Refining a minibinder against bacterial peptide deformylase

A cysteine in a loop is the landmark of this site on bacterial peptide deformylase, where it helps hold the metal the enzyme uses to remove formyl groups from new proteins. The binder is a helical protein of 92 residues. All structures and outcomes here come from computer prediction, with nothing measured in a laboratory.

Target sequence: MLTMKDIIDDKNPLIRKKSKDISIPVDEQTRKLGIEMFEYLKNSQDEEISEKYDLRPGVGLAAVQVGVLKRMLAIYIPEIDENGEITHCDQYILVNPKLISYTAKPSYLKNGEGCLSVPIDQQGIVPRHAKVTVEAYDLLTDKQVKIVARGFLSICLQHEMDHLDGILYYDHFNKDNPHAPISNAIVIE

Starting binder sequence: QEEEDYDDWTDEEFEEKLERLFEALVRALARYQKAKRRGNWHHGMVLYFLRQEAKKAFRRFVAILRRYAKRTGSGFSSRELRFLRRAWRVLR

Backbone model:
């Protein structure tokens, strides 16, 4: 079971390295890691488990954040109804994700981004593409997938894919004013 | 979003729905506020996610409450009103 002790921070030089492509078919050790990463996200969002093990809650995790330089990321974003049931869930374990296309229109979270590997929160606007198309092999379905994403999912995918190239969210800040608003952007409040 | 025809609902059906929606709102707010209090320990994108879940629960509850109040002239207790005002201050 992955815990906070397995997650490296932004002072560790490994976080800045480019992750390597994963051979297809995915070997059992890599598959096991992908499942452990995905389970971390689920456990971090479970009230009982996260409190027991003092887990920081997360919606995304890249393999480099647990010290493994492989091009793999996990996403877990459930939508829950009034009965506590999941009505929709953006959930993936993506191997070798590639950005196939994107729109020019920018988007950003009004209150900025955060990262399990950045323990001291950095405040600023992180410009993202409002819409992206990502191709990858998904270990949850064991299929090659094409994901067309907008909104929060688009931001999360780009955030996690940046980790695979050693890019942290605060690298995107406007150097003159990290809070300068972006005209014609979709601001996600 | 609810596609249901509320014109056919009994007072009991409204009240049951409102109770479920209120409980969902309380739970979603608690998750968000707990994460917010641990500020330097949490993932900032997760705060966005939890706030949106709480906002959705708030909107669902208020929407049904308004329909019921319009129909009957009564809606919810003073305690619930105070809770909603506090919730809105946290979520806005």
């Amino acid at each position: 079971m992955l815990t906070m002790k397995d997650i490296i921070d932004d002072k560790n030089p490994l976080i800045r390295k480019k992750s390597k492509d994963i051979s297809i078919p995915v070997d059992e050790q890599t598959r096991k890691l992908g499942i452990e990463m995905f389970e971390y996200l689920k456990n971090s969002q479970d009230e009982e488990i996260s409190e027991k093990y003092d887990l920081r809650p997360g919606v995304g995790l890249a393999a480099v954040q647990v010290g493994v330089l492989k091009r793999m990321l996990a996403i877990y974003i459930p939508e829950i109804d009034e009965n506590g049931e999941i009505t929709h869930c953006d959930q993936y374990i993506l191997v070798n994700p590639k950005l196939i296309s994107y729109t020019a229109k920018p988007s950003y979270l009004k209150n900025g981004e955060g990262c399990l590997s950045v323990p001291i929160d950095q405040q600023g606007i992180v410009p993202r593409h409002a819409k992206v198309t990502v191709e990858a092999y998904d270990l949850l379905t064991d299929k090659q997938v094409k994901i067309v994403a907008r909104g929060f999912l688009s931001i999360c995918l780009q955030h996690e894919m940046d980790h695979l190239d050693g890019i942290l969210y605060y690298d995107h800040f406007n150097k003159d004013n990290p809070h300068a608003p972006i005209s014609n952007a979709i601001v996600i409040e | 979003q609810e596609e249901e025809d509320y014109d056919d609902w009994t007072d009991e059906e409204f009240e049951e729905k409102l109770e479920r929606l209120f409980e969902a709102l309380v739970r979603a707010l608690a998750r968000y506020q707990k994460a917010k209090r641990r500020g330097n320990w949490h993932h900032g994108m997760v705060l966005y996610f939890l706030r949106q879940e709480a906002k959705k629960a708030f909107r669902r509850f208020v929407a049904i409450l308004r329909r019921y109040a319009k129909r009957t002239g009564s809606g919810f207790s003073s305690r619930e009103l105070r809770f909603l005002r506090r919730a809105w201050r946290v979520l806005r």

The binder's second helix lies against a largely hydrophobic patch around target F152, and the loop before it runs near the cysteine, target C115. Its first helix meets polar residues, including target E82 and N83. Every change is made in the binder, and each trial builds on and is compared with the best design so far.

The first trial, M45I, gives a much poorer predicted binder. The methionine packs against target L109, E113, F152, C156 and H159, whereas with isoleucine the binder has no reliable placement. Both are hydrophobic, so shape probably matters: methionine is long and flexible, while isoleucine branches next to the backbone.

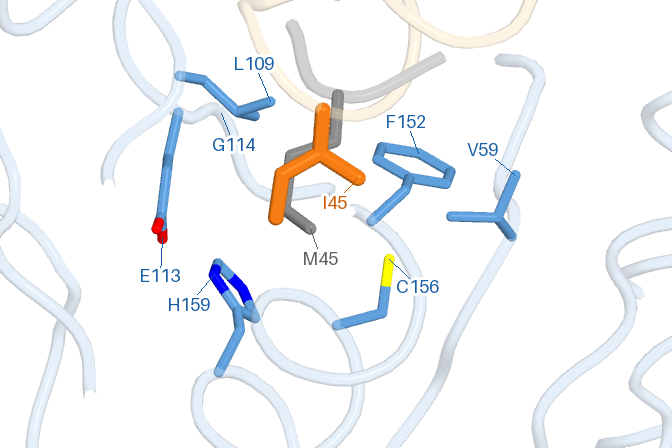
M45I near target F152, C156 and H159, with the old side chain gray, the new one orange and target residues blue. In every panel, a dashed line is a polar contact in that particular model; only those that persist from model to model count as bonds in the text.

With K55L, the modelled interface deteriorates. The lysine only grazes target E189, and leucine makes no lasting contact. Losing a positive charge near this glutamate may be the cost, though so faint a contact explains little.

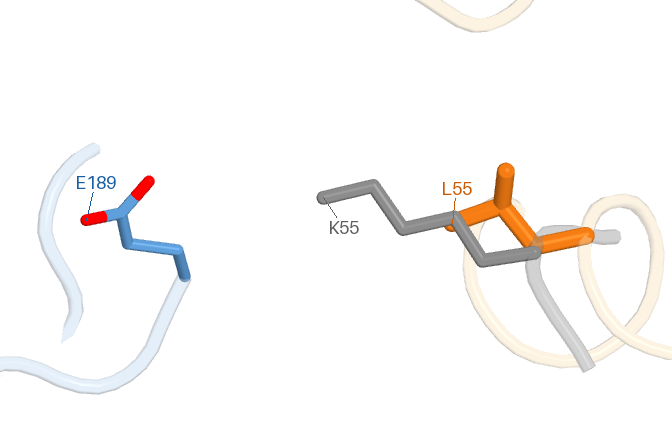
K55L beside target E189.

G44I, R51S and K55N together make a far poorer predicted binder, with no dependable pose. Beforehand, the glycine brushes target E113, G114 and C115, the arginine hydrogen-bonds to the backbone of target E189, and the lysine lies near that same glutamate. Crowding, a shortened hydrogen-bond donor and lost charge could all contribute.

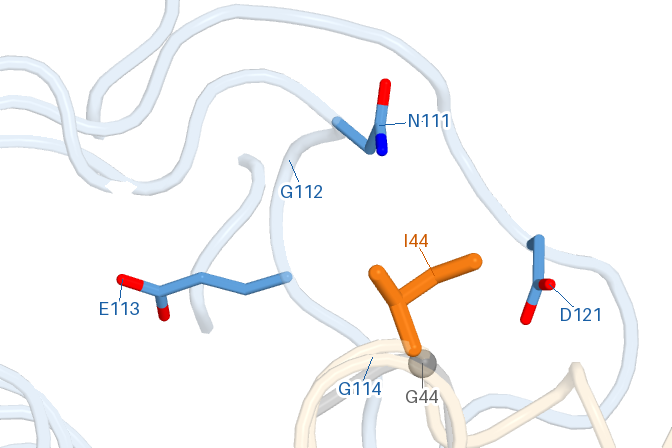
G44I with target N111, G112, E113, G114 and D121.

Next comes F49I, and the modelled interface worsens. The phenylalanine touches target V59, I77, P78 and F152, but isoleucine keeps only I77 and F152. Elsewhere, binder R20 loses its hydrogen bond to target N83. A broad ring seems to fill this hydrophobic patch better than a smaller, branched side chain.

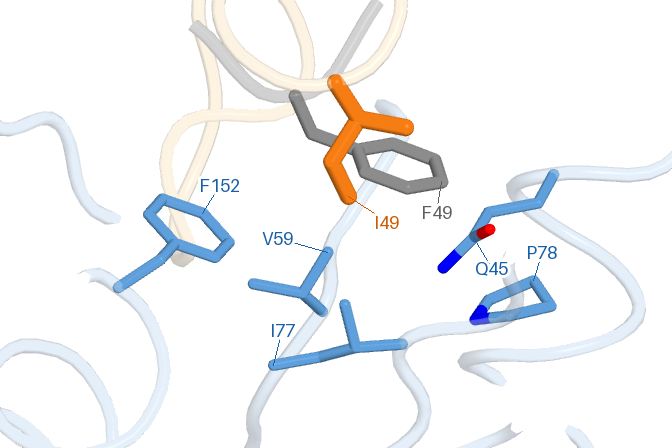
F49I among target V59, I77, P78 and F152.

Combining G44H, V46T and Y48W makes the modelled interface deteriorate sharply, leaving the binder's position uncertain. Besides enlarging the glycine, this adds a hydroxyl where valine packs on target P57, G58 and V59, and a larger ring system where tyrosine meets target L109, F152, I188 and E189. The three effects cannot be separated.

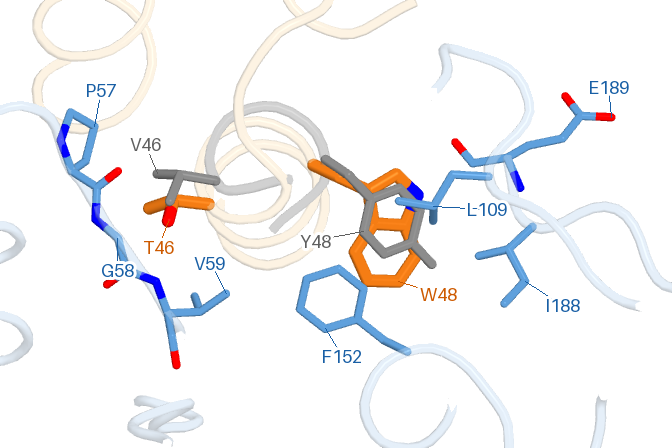
Y48W and V46T with target P57, G58, V59, L109, F152 and I188.

M45Q is a much poorer predicted binder, again without a trustworthy pose. Glutamine has roughly methionine's reach but brings a polar amide toward target F152 and C156. Taken with the isoleucine result, this suggests that the position needs both length and nonpolar character.

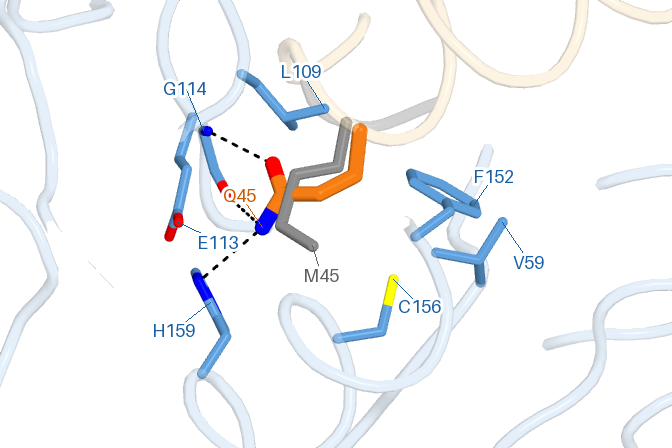
M45Q near target L109, F152, C156 and H159.

Under Y48V, the modelled interface deteriorates greatly and the binder finds no settled position. Valine is probably too short to replace the tyrosine ring across target L109, F152 and I188. The tyrosine is altered alone here, so this is direct evidence of its importance in the model.

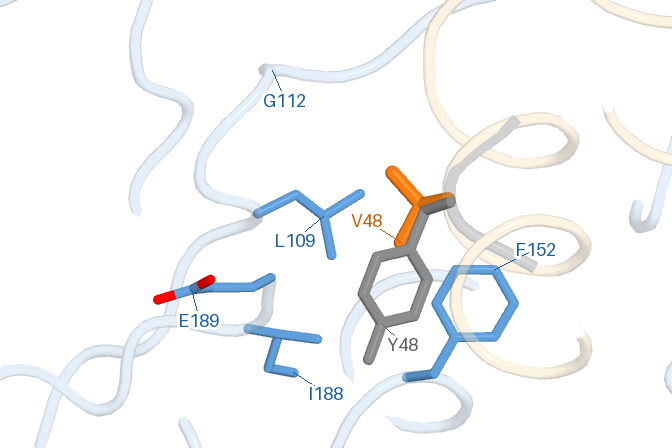
Y48V facing target L109, F152, I188 and E189.

The trio W41E, H42F and F49I yields a poorer predicted binder. Glutamate scarcely reaches target R56, on which the tryptophan packed, while phenylalanine keeps the histidine's contact with target P57. Isoleucine again gives up target V59 and P78. New polar contacts, including a salt bridge from binder R38 to target E51, do not compensate. Since F49I is unfavorable alone, the loop changes are hard to judge.

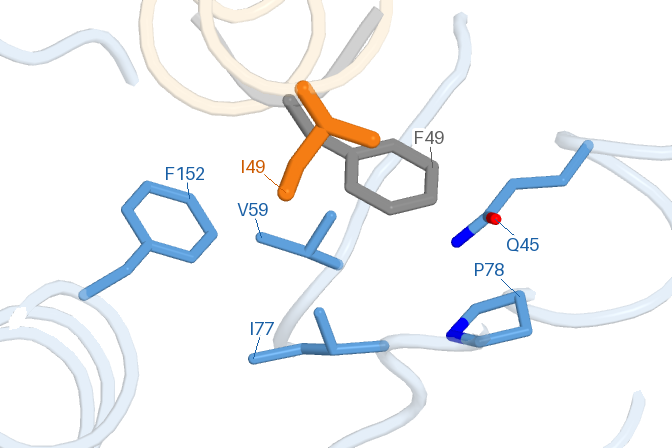
F49I with target V59, I77, P78 and F152.

G44Y causes the modelled interface to deteriorate. The tyrosine gains packing against target L109, N111 and G112, where glycine only skimmed target E113 to C115. Added contact is thus no guarantee of improvement, perhaps because a side chain here hinders the helix's close approach.

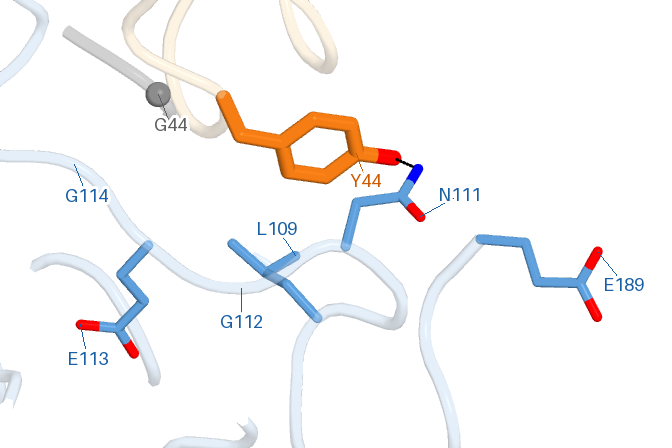
G44Y beside target L109, N111 and G112.

Placing G44W at the same spot produces a far poorer predicted binder. No convincing pose remains, which fits the idea that there is little spare room beside the target's cysteine loop.

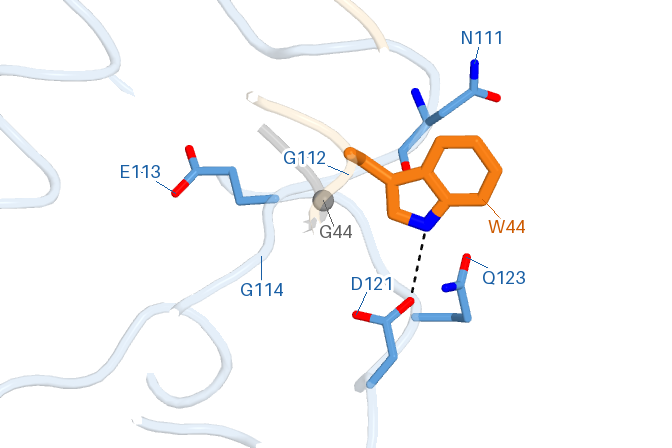
G44W near target N111, G112, E113 and G114.

With A24V, the modelled interface improves, and the change is carried forward. Alanine in the first helix packs on target E82, while the larger valine packs on target N83. Farther away, binder W41 adds contact with target L55, and the backbones of binder N40 and G44 gain hydrogen bonds to target R56 and D121, respectively, although binder F49 loses target V59. The benefit may come from a small reseating of the whole binder.

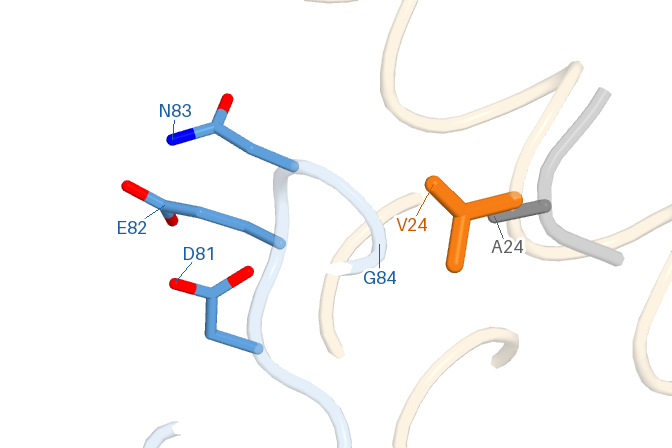
A24V beside target E82, N83 and G84.

Added to this design, K34H, H43M and Y48D give a much poorer predicted binder with no reliable placement. The replaced residues supplied a salt bridge to target E51, packing on target G114 to L116, and the ring against target F152. Aspartate seems ill suited to a hydrophobic patch bordered by target E189, but its share of the loss is unknown.

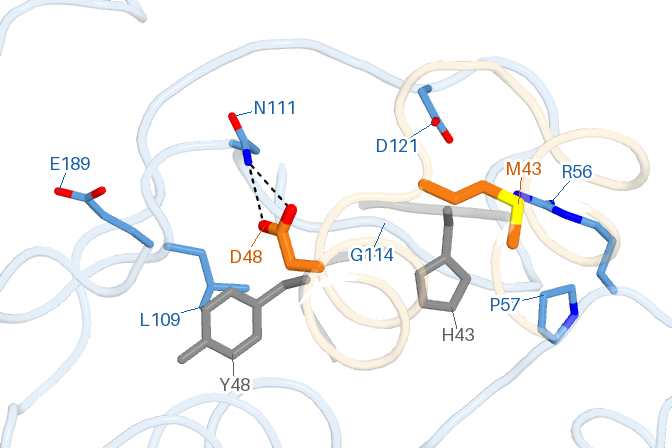
H43M and Y48D with target R56, P57, L109, G114 and E189.

After W41S, M45I and R60M, the modelled interface deteriorates markedly. Serine loses the tryptophan's spread over target D54 to P57. Isoleucine stays in the methionine's pocket this time, touching target L109 but missing target C156. At position 60, methionine keeps contact with target E82 but lacks arginine's hydrogen bond to the backbone of target I80. M45I is already costly alone, so the other two need not be responsible.

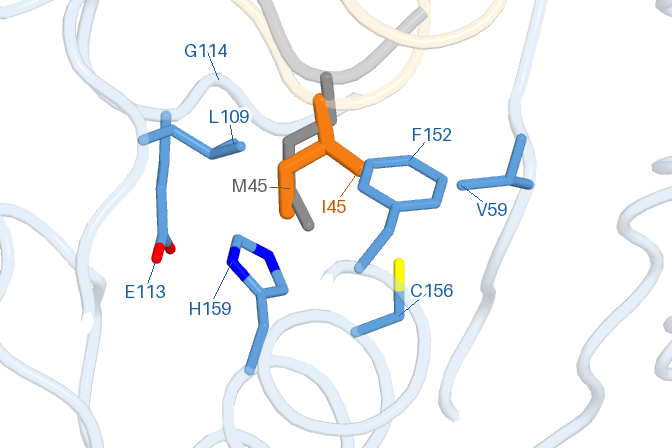
M45I among target L109, F152, C156 and H159.

E4R, R20K and E53R together make a better predicted binder, and all three are kept. Position 4 has no stable target contact before or after, and K20 packs on target N83 where arginine made a hydrogen bond. Binder E53 sat close to the like charge of target E79 and bonded to the backbone of target I80; arginine instead bonds to the backbone of target P78 and packs on I80. Binder V24 also gains target G84, and binder F49 regains target V59. Relief of charge repulsion is a plausible cause, but no variant isolates it.

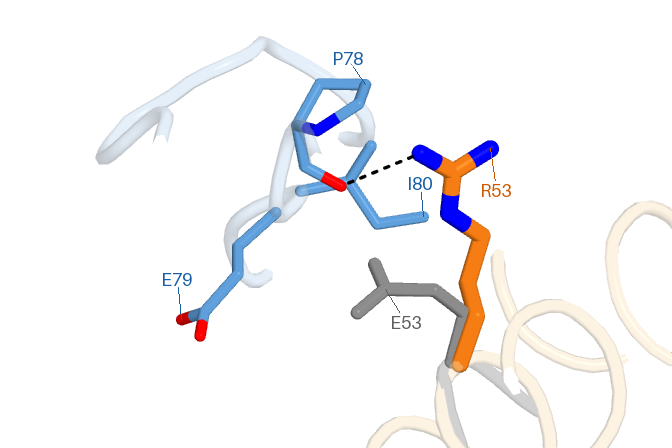
E53R with target P78, E79 and I80.

R38Q, R60M and L84I leave the modelled interface essentially unchanged and are not kept. Glutamine gives up a salt bridge to target D54, and position 84 makes no lasting contact either way. Methionine retains packing on target D81 and E82, while the hydrogen bond to the backbone of target I80 passes from binder R60 to binder K56. Some polar contacts at the edge appear dispensable or replaceable.

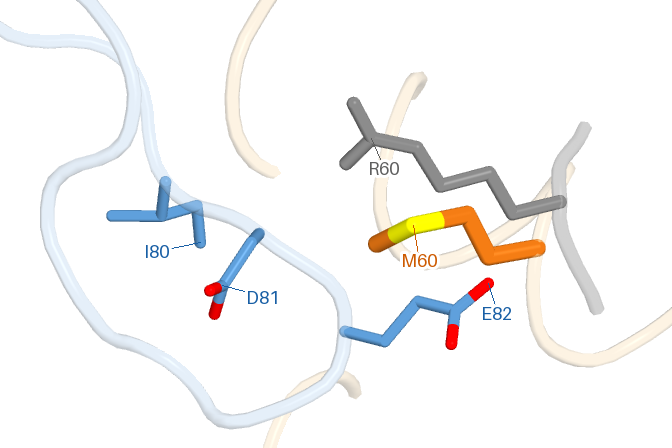
R60M beside target I80, D81 and E82.

H43A is a far poorer predicted binder. The histidine packs against target R56, G114, C115 and L116, while alanine offers only a backbone hydrogen bond to target D121. Binder K20, V24 and N40 lose contacts too, suggesting that the ring helps seat the whole binder.

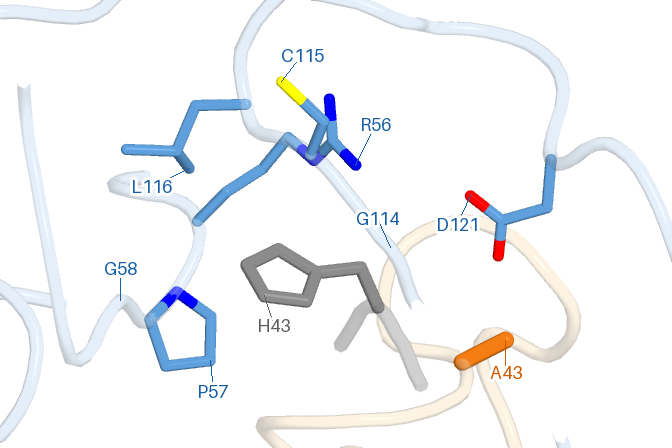
H43A with target R56, G114, C115, L116 and D121.

The best design overall carries E4R, R20K, A24V and E53R. It is a much better predicted binder than the start, with a confidently modelled interface.

Final binder sequence: QEERDYDDWTDEEFEEKLEKLFEVLVRALARYQKAKRRGNWHHGMVLYFLRQRAKKAFRRFVAILRRYAKRTGSGFSSRELRFLRRAWRVLR

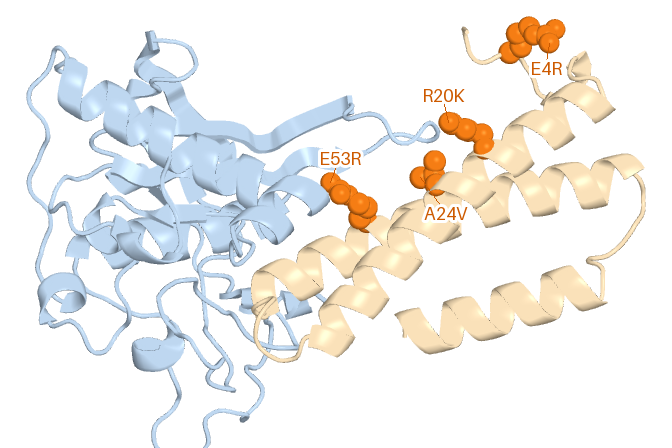
The final complex, with the target pale blue, the binder pale orange and side chains that differ from the start as orange spheres.

Against this target, the predictions favor a close-fitting core: a slender, nonpolar methionine at binder position 45, aromatic rings at 48 and 49 around target F152, and histidine at 43 against the cysteine loop, with glycine at 44 leaving room. They disfavor bulk at 44, branching or polarity at 45, and smaller side chains at 43, 48 or 49. At the edge, they favor valine at binder 24 near target N83 and lysine at binder 55 near target E189. More tentatively, they support keeping binder W41 over the loop around target R56 and placing a positive rather than a negative side chain at binder 53, beside target E79.